# Side-chain preferences of a minibinder against colicin

The target was a colicin from Pseudomonadota.

Target sequence: MKIPDWLLLALWRSMIGEVYSDIRAVAVSLSEERQLTIRYYLDREPTDFDWESLEVVATNLSAQIGTDKIAHVELECEFSDLPVGKLDFMDGVVYSRREYDMPQ

Starting minibinder sequence: SIVYEIVRLANDGEERIAQKLVDYLRKQRDYEKLEQAVKLLVENEAYFFLFIIIYKQGEDKAGNELMKLVSQGNSEEMVKLVMRVLN

Folding the sequences together gives this model.
Amino acid sequence: MKIPDWLLLALWRSMIGEVYSDIRAVAVSLSEERQLTIRYYLDREPTDFDWESLEVVATNLSAQIGTDKIAHVELECEFSDLPVGKLDFMDGVVYSRREYDMPQ
Amino acid sequence: SIVYEIVRLANDGEERIAQKLVDYLRKQRDYEKLEQAVKLLVENEAYFFLFIIIYKQGEDKAGNELMKLVSQGNSEEMVKLVMRVLN
């Protein structure tokens, strides 16, 4: 994982209450130009609900982080049925759903 | 088992329900089951959920400590940290 600790903490704070079972993973990249990309990988096609969830995360993040650290946020929301090991996690995974059944 | 249910729900992204079960075990003071759940969460690398557990107890500094332990891969210290917050 290549993302700095301050970013991971800010993202985790921003994501409390926004994670749900359809999200397979949340991946990010942070460029040298301070452009952050946040990507949801979903197990079904995105709907307005998913885009709204990601917008809330971005809003929560903007409330915490000054433009001296993050100048712009790009949001991406996509369906993928690829195995989790084939997903492009860019600069790092912030959250990943477990994709095997636990004994119950 | 409530322990496996907590872990399954956390792994599935059902954070609010999983937290209610953690809160239930805390109210019952069942620290043995809490520790079992925390150990499994660490083994499953459910770090976001561990962070929520710590954050909801108002322990911001412990959350920063968790992040450092995750970066170091220090699983045993993660369990100790979370259990300290829960006790």

All structures and binding effects described here were predicted by computation, and none was measured experimentally.

## Helix 1 and the surface around target Trp12

The first variant, R8M, replaced an arginine in binder helix 1 that had no steady contact with the target. The predicted effect was neutral, and the starting design remained the current lead. Methionine found no partner either, although binder Asn44 gained a backbone hydrogen bond to target Arg98.

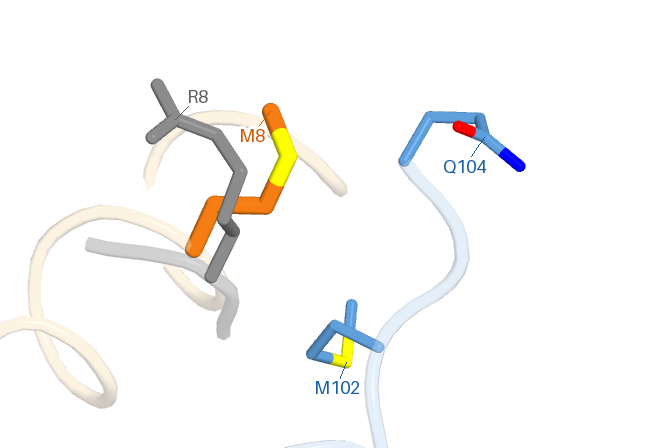
R8M is shown with the old side chain in gray, the new one in orange and target Met102 and Gln104 in blue. These views use one predicted model apiece and draw its polar contacts as dashes; the discussion ignores those that don't recur across predictions.

In binder helix 5, M67V shortened a side chain that lay against target Leu8, Leu9 and Trp12. The predicted effect was strongly positive, and this variant became the current lead. Valine kept those contacts and added target Asp5, while binder Phe51 reached target Ile16 and binder Tyr55 lost target Arg13. A compact, branched hydrophobic residue probably let the helices settle together better than the long, flexible methionine had.

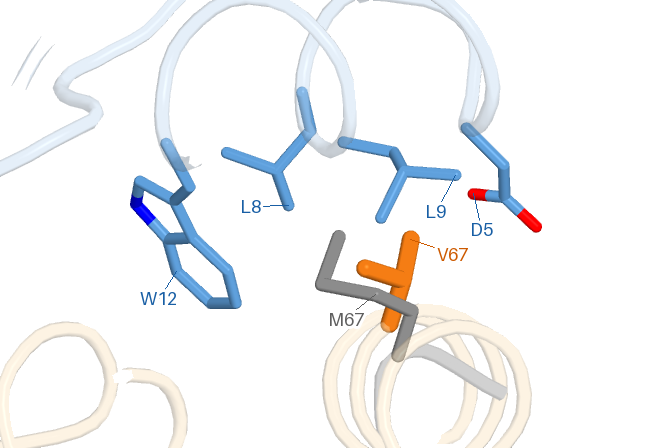
M67V is shown with target Asp5, Leu8, Leu9 and Trp12.

F51Y added a hydroxyl to a ring in binder helix 4 that rested on target Leu9, Trp12, Arg13 and Ile16. The substitution was predicted to be tolerated, without benefit, and was not kept. Tyrosine met the same residues, suggesting that the shared aromatic ring did the work.

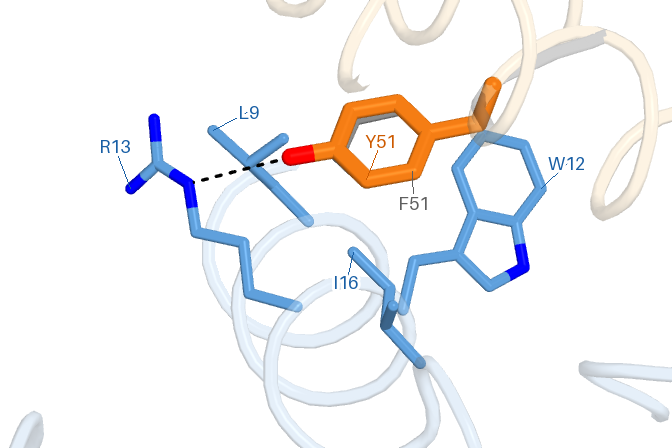
F51Y is shown with target Leu9, Trp12, Arg13 and Ile16.

I17E/N64E changed Ile17 in binder helix 2, which had no persistent target contact, and Asn64 in helix 5, which grazed target Leu9 and Arg13. The variant was expected to be a stronger binder, and both substitutions were carried forward. Glu64 packed against Leu9 and formed a salt bridge with Arg13, and binder Val7 gained contact with target Met102. The charge pair offered the likeliest explanation, but neither substitution was tested alone.

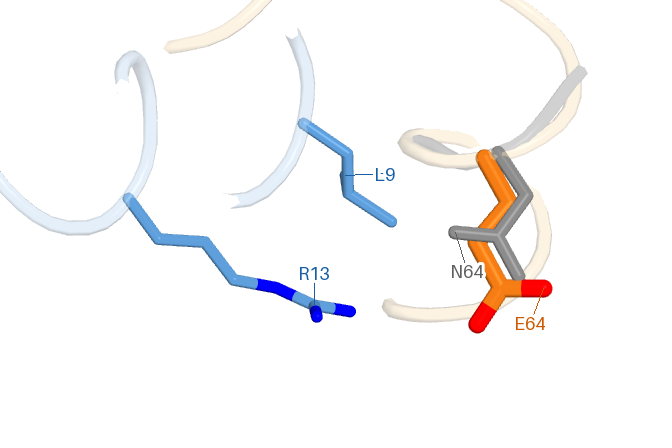
N64E is shown with target Leu9 and Arg13.

F48M/S71T altered Phe48 in binder helix 4, nestled among target Trp12, Met15, Ile16, Val19 and Tyr95, and Ser71 in helix 5, which made a hydrogen bond to target Asp5 and a backbone hydrogen bond to target Lys2. The pair was expected to hurt and was set aside. Met48 no longer reached Ile16. Thr71 kept the bond to Asp5 and packed against it but lost Lys2, while binder Val70 met target Trp12. Poorer filling of the hydrophobic patch, the missing hydrogen bond or both could have been responsible.

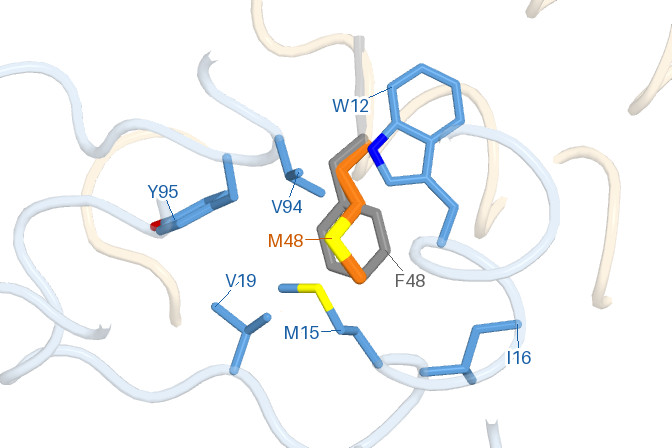
F48M is shown with target Trp12, Met15, Ile16, Val19, Val94 and Tyr95.

## The turn after helix 1 and the flanks of the hydrophobic patch

Both substitutions in Y4N/D12E lay in binder helix 1, where Tyr4 leaned on target Gln104 and Asp12 brushed target Ser21, Tyr95, Arg97 and Arg98. Predicted binding was essentially unchanged, so the current lead stood. Asn4 had no stable partner, Glu12 remained peripheral, and binder Val7 lost target Met102. Contacts with the target's C-terminal tail therefore seemed to matter little.

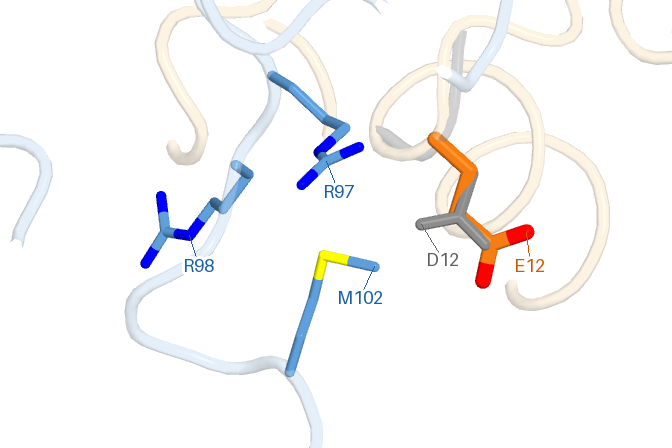
D12E is shown with target Arg97, Arg98 and Met102.

G13D placed a side chain in the binder loop after helix 1, where glycine had only skimmed target Val19, Tyr20, Ser21 and Tyr95. The predicted effect was negative, and glycine was retained. Aspartate packed against Val19, Tyr20 and Ser21, but the hydrogen bond between the backbones of binder Asn11 and target Arg98 disappeared. Making room for a side chain may have shifted the loop, costing more than the added packing returned.

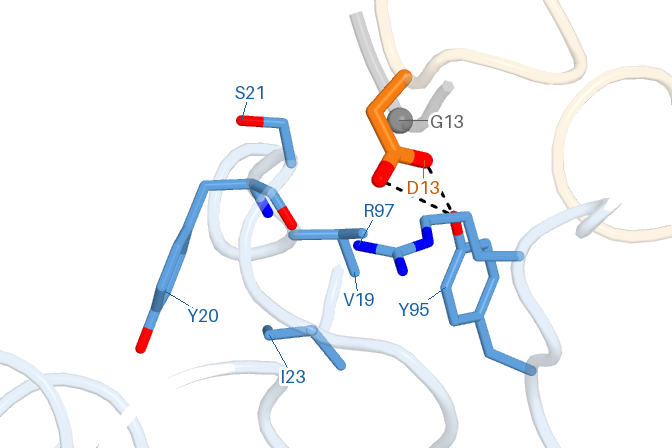
G13D is shown with target Val19, Tyr20, Ser21, Ile23, Tyr95 and Arg97.

D12R reversed the charge of binder Asp12, which was loosely in touch with target Ser21, Tyr95, Arg97 and Arg98. It was expected neither to help nor to hurt, and was not adopted. The arginine lay against Arg97, bringing like charges together. Packing may have offset the repulsion, or both may have been weak at this edge of the interface.

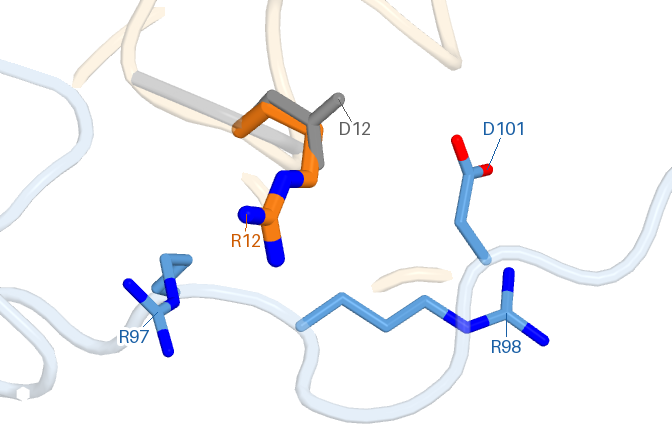
D12R is shown with target Arg97, Arg98 and Asp101.

In binder helix 4, Y55M replaced a tyrosine resting on target Ile16. The prediction showed no appreciable change, and the current lead was kept. Methionine covered Ile16 as well, which suggested that this contact needed only a nonpolar surface.

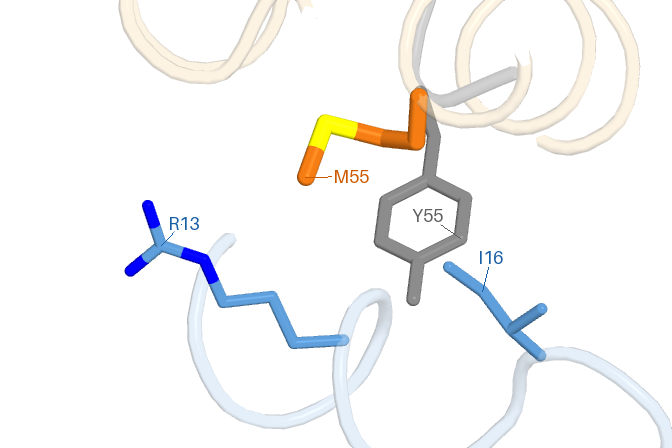
Y55M is shown with target Arg13 and Ile16.

D12S removed the charge from binder Asp12, at the fringe of target Ser21, Tyr95, Arg97 and Arg98. Serine was predicted to be tolerated but offered no advantage and was not retained. It stayed in faint contact with Ser21, Tyr95 and Arg97, so the acidic group had apparently gained little from the nearby target arginines.

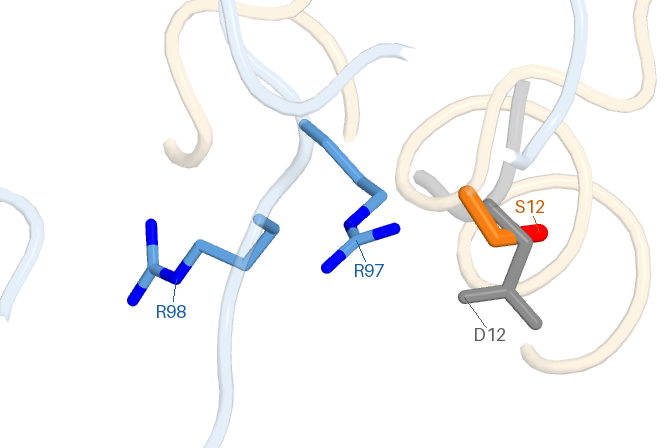
D12S is shown with target Arg97 and Arg98.

G13I put a branched hydrophobic residue in place of binder Gly13, which lightly touched target Val19, Tyr20, Ser21 and Tyr95. This variant was expected to be a weaker binder and was dropped. Isoleucine packed against all of those residues, yet binder Asn11 again lost its backbone bond to target Arg98. Because a charged and a nonpolar residue had behaved alike, limited space or a need for glycine's backbone flexibility seemed a likelier cause than polarity.

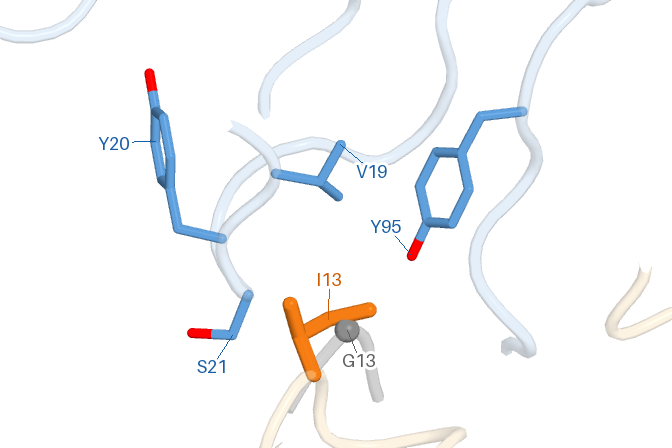
G13I is shown with target Val19, Tyr20, Ser21 and Tyr95.

R16K/V67E changed Arg16 in binder helix 2, which just reached target Gly17, and Val67 in helix 5, seated against target Asp5, Leu8, Leu9 and Trp12. The combination was predicted to be severely damaging and was rejected. Lys16 made no lasting contact. Glu67 kept valine's neighbors, which put a carboxylate on a hydrophobic surface and close to the negatively charged Asp5. Binder Phe51 also lost target Leu9, and binder Val7 lost target Met102. Burial and repulsion of the new charge probably dominated, although V67E was not examined separately.

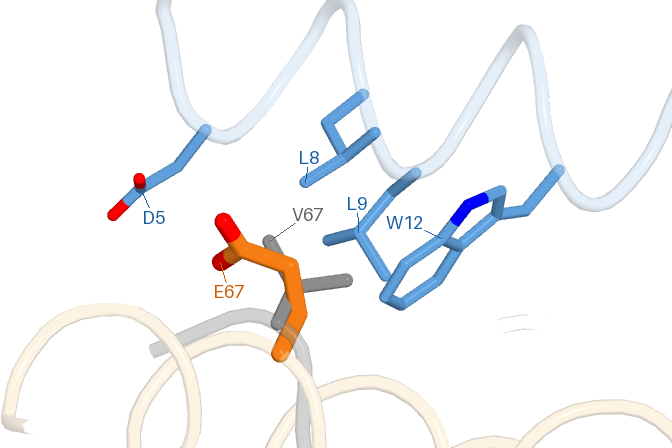
V67E is shown with target Asp5, Leu8, Leu9 and Trp12.

## Around the target loop from Ile16 to Ser21

E15H replaced a glutamate in binder helix 2 that, in the current lead, made only glancing contact with target Val19. The substitution was predicted to be advantageous and was carried forward. Histidine packed against target Val19 and Tyr95, and the neighboring binder Glu14 now lay against target Ser21 and hydrogen-bonded to it, although binder Val7 lost target Met102. A largely neutral ring plausibly suited this nonpolar and aromatic surface better than a carboxylate.

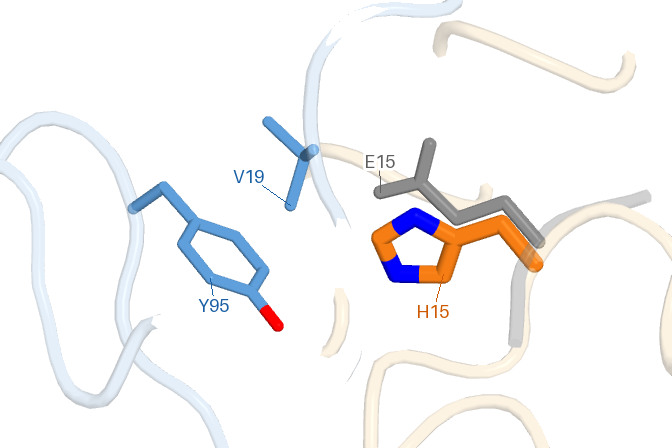
E15H is shown with target Val19 and Tyr95.

G13Y/E45H altered binder loop residues Gly13, at the edge of target Val19, Tyr20, Ser21 and Tyr95, and Glu45, which had no regular target partner. The predicted effect was strongly negative, leaving the current lead in place. Tyr13 lay against Tyr20 and Ser21, while His45 remained unengaged. Binder Glu14 lost its hold on target Ser21, and binder His15 lost target Val19. Bulk at position 13 appeared once more to displace neighboring contacts, though a contribution from E45H could not be excluded.

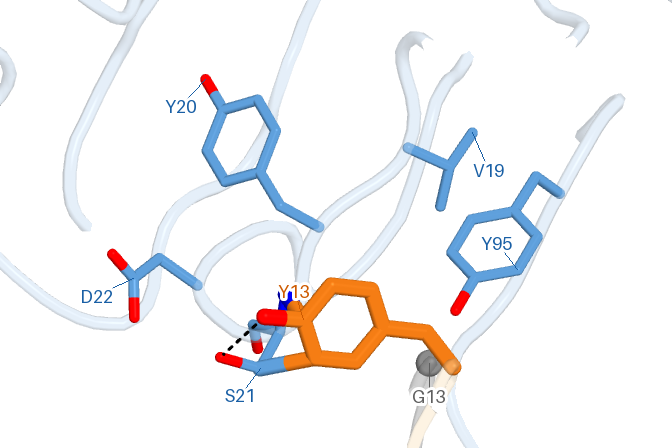
G13Y is shown with target Val19, Tyr20, Ser21, Asp22 and Tyr95.

Y55L exchanged the binder helix 4 tyrosine on target Ile16 for a smaller aliphatic residue. Its predicted effect was neutral, and tyrosine stayed. Leucine preserved the Ile16 contact, as methionine had, implying again that the ring was dispensable. Binder Asn44 lost its backbone hydrogen bond to target Arg98 without evident cost.

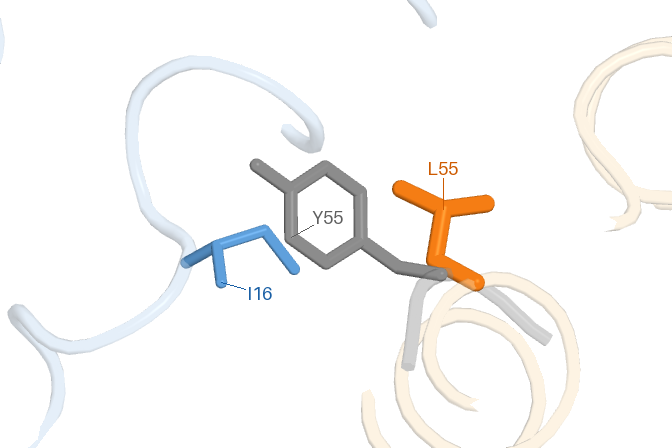
Y55L is shown with target Ile16.

D12R was then made in the His15 background, where binder Asp12 brushed only target Ser21. Expected binding stayed about level, and the substitution was not kept. Arginine made marginal contact with target Ser21 and Arg97. The hydrogen bonds from binder Glu14 to target Ser21 and from binder Asn44 to target Arg98 were lost, suggesting that neither was essential.

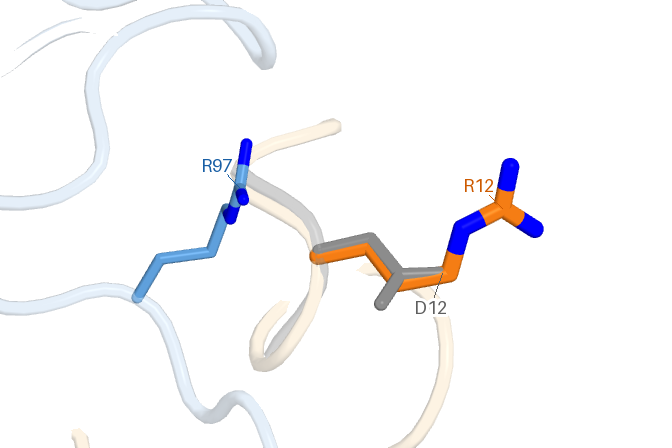
D12R is shown with target Arg97.

E14F replaced the binder loop glutamate that both touched and hydrogen-bonded to target Ser21. Phenylalanine was predicted to be tolerated but did not displace the current lead. Its ring rested on Ser21 without the hydrogen bond, so simple packing may have sufficed there.

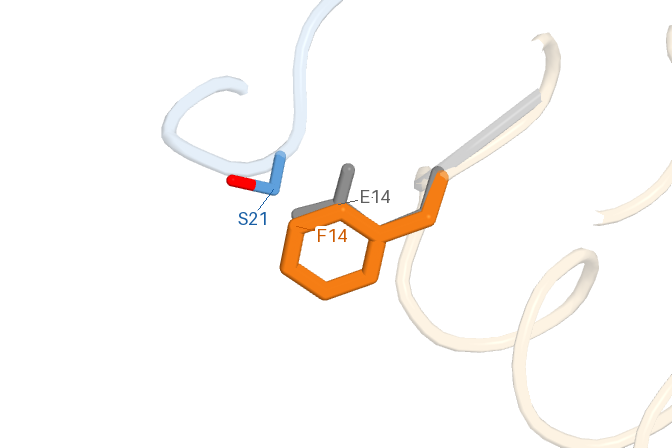
E14F is shown with target Ser21.

## The interface as a whole

The best design overall carried E15H/I17E/N64E/M67V. It was expected to be a much stronger binder than the starting design, and its interface was predicted with confidence.

Final minibinder sequence: SIVYEIVRLANDGEHREAQKLVDYLRKQRDYEKLEQAVKLLVENEAYFFLFIIIYKQGEDKAGEELVKLVSQGNSEEMVKLVMRVLN

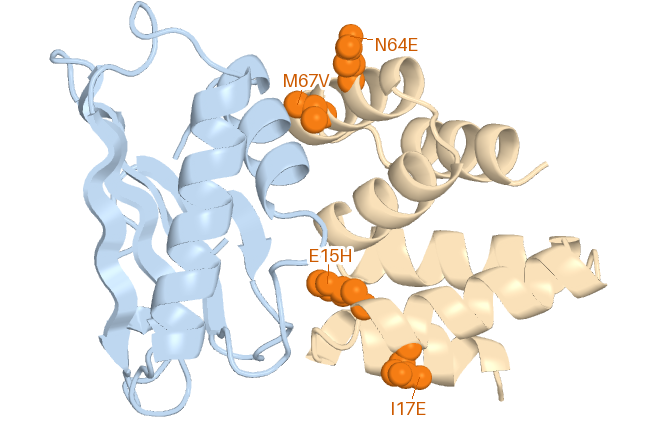
The final complex is shown with the target in pale blue, the binder in pale orange and the side chains that differ from the start as orange spheres.

The predictions favored a binder that covered the hydrophobic surface around target Trp12 with aromatic residues at binder positions 47, 48 and 51 and a compact nonpolar residue, valine, at 67. Around this core, they favored histidine at 15 against target Val19 and Tyr95 and, on the evidence of a paired substitution, glutamate at 64 opposite target Arg13. Hydrogen bonds from binder Ser71 to target Asp5 and between the backbones of binder Asn11 and target Arg98 flanked the site.

Binder positions 8, 12 and 14 accepted the replacements tried, and tyrosine, methionine and leucine served about equally at 55. The predictions argued against adding a side chain at binder Gly13, even one that made new contacts. Less directly, since each came with a second substitution, they also argued against a negative charge at 67 and the loss of the ring at 48.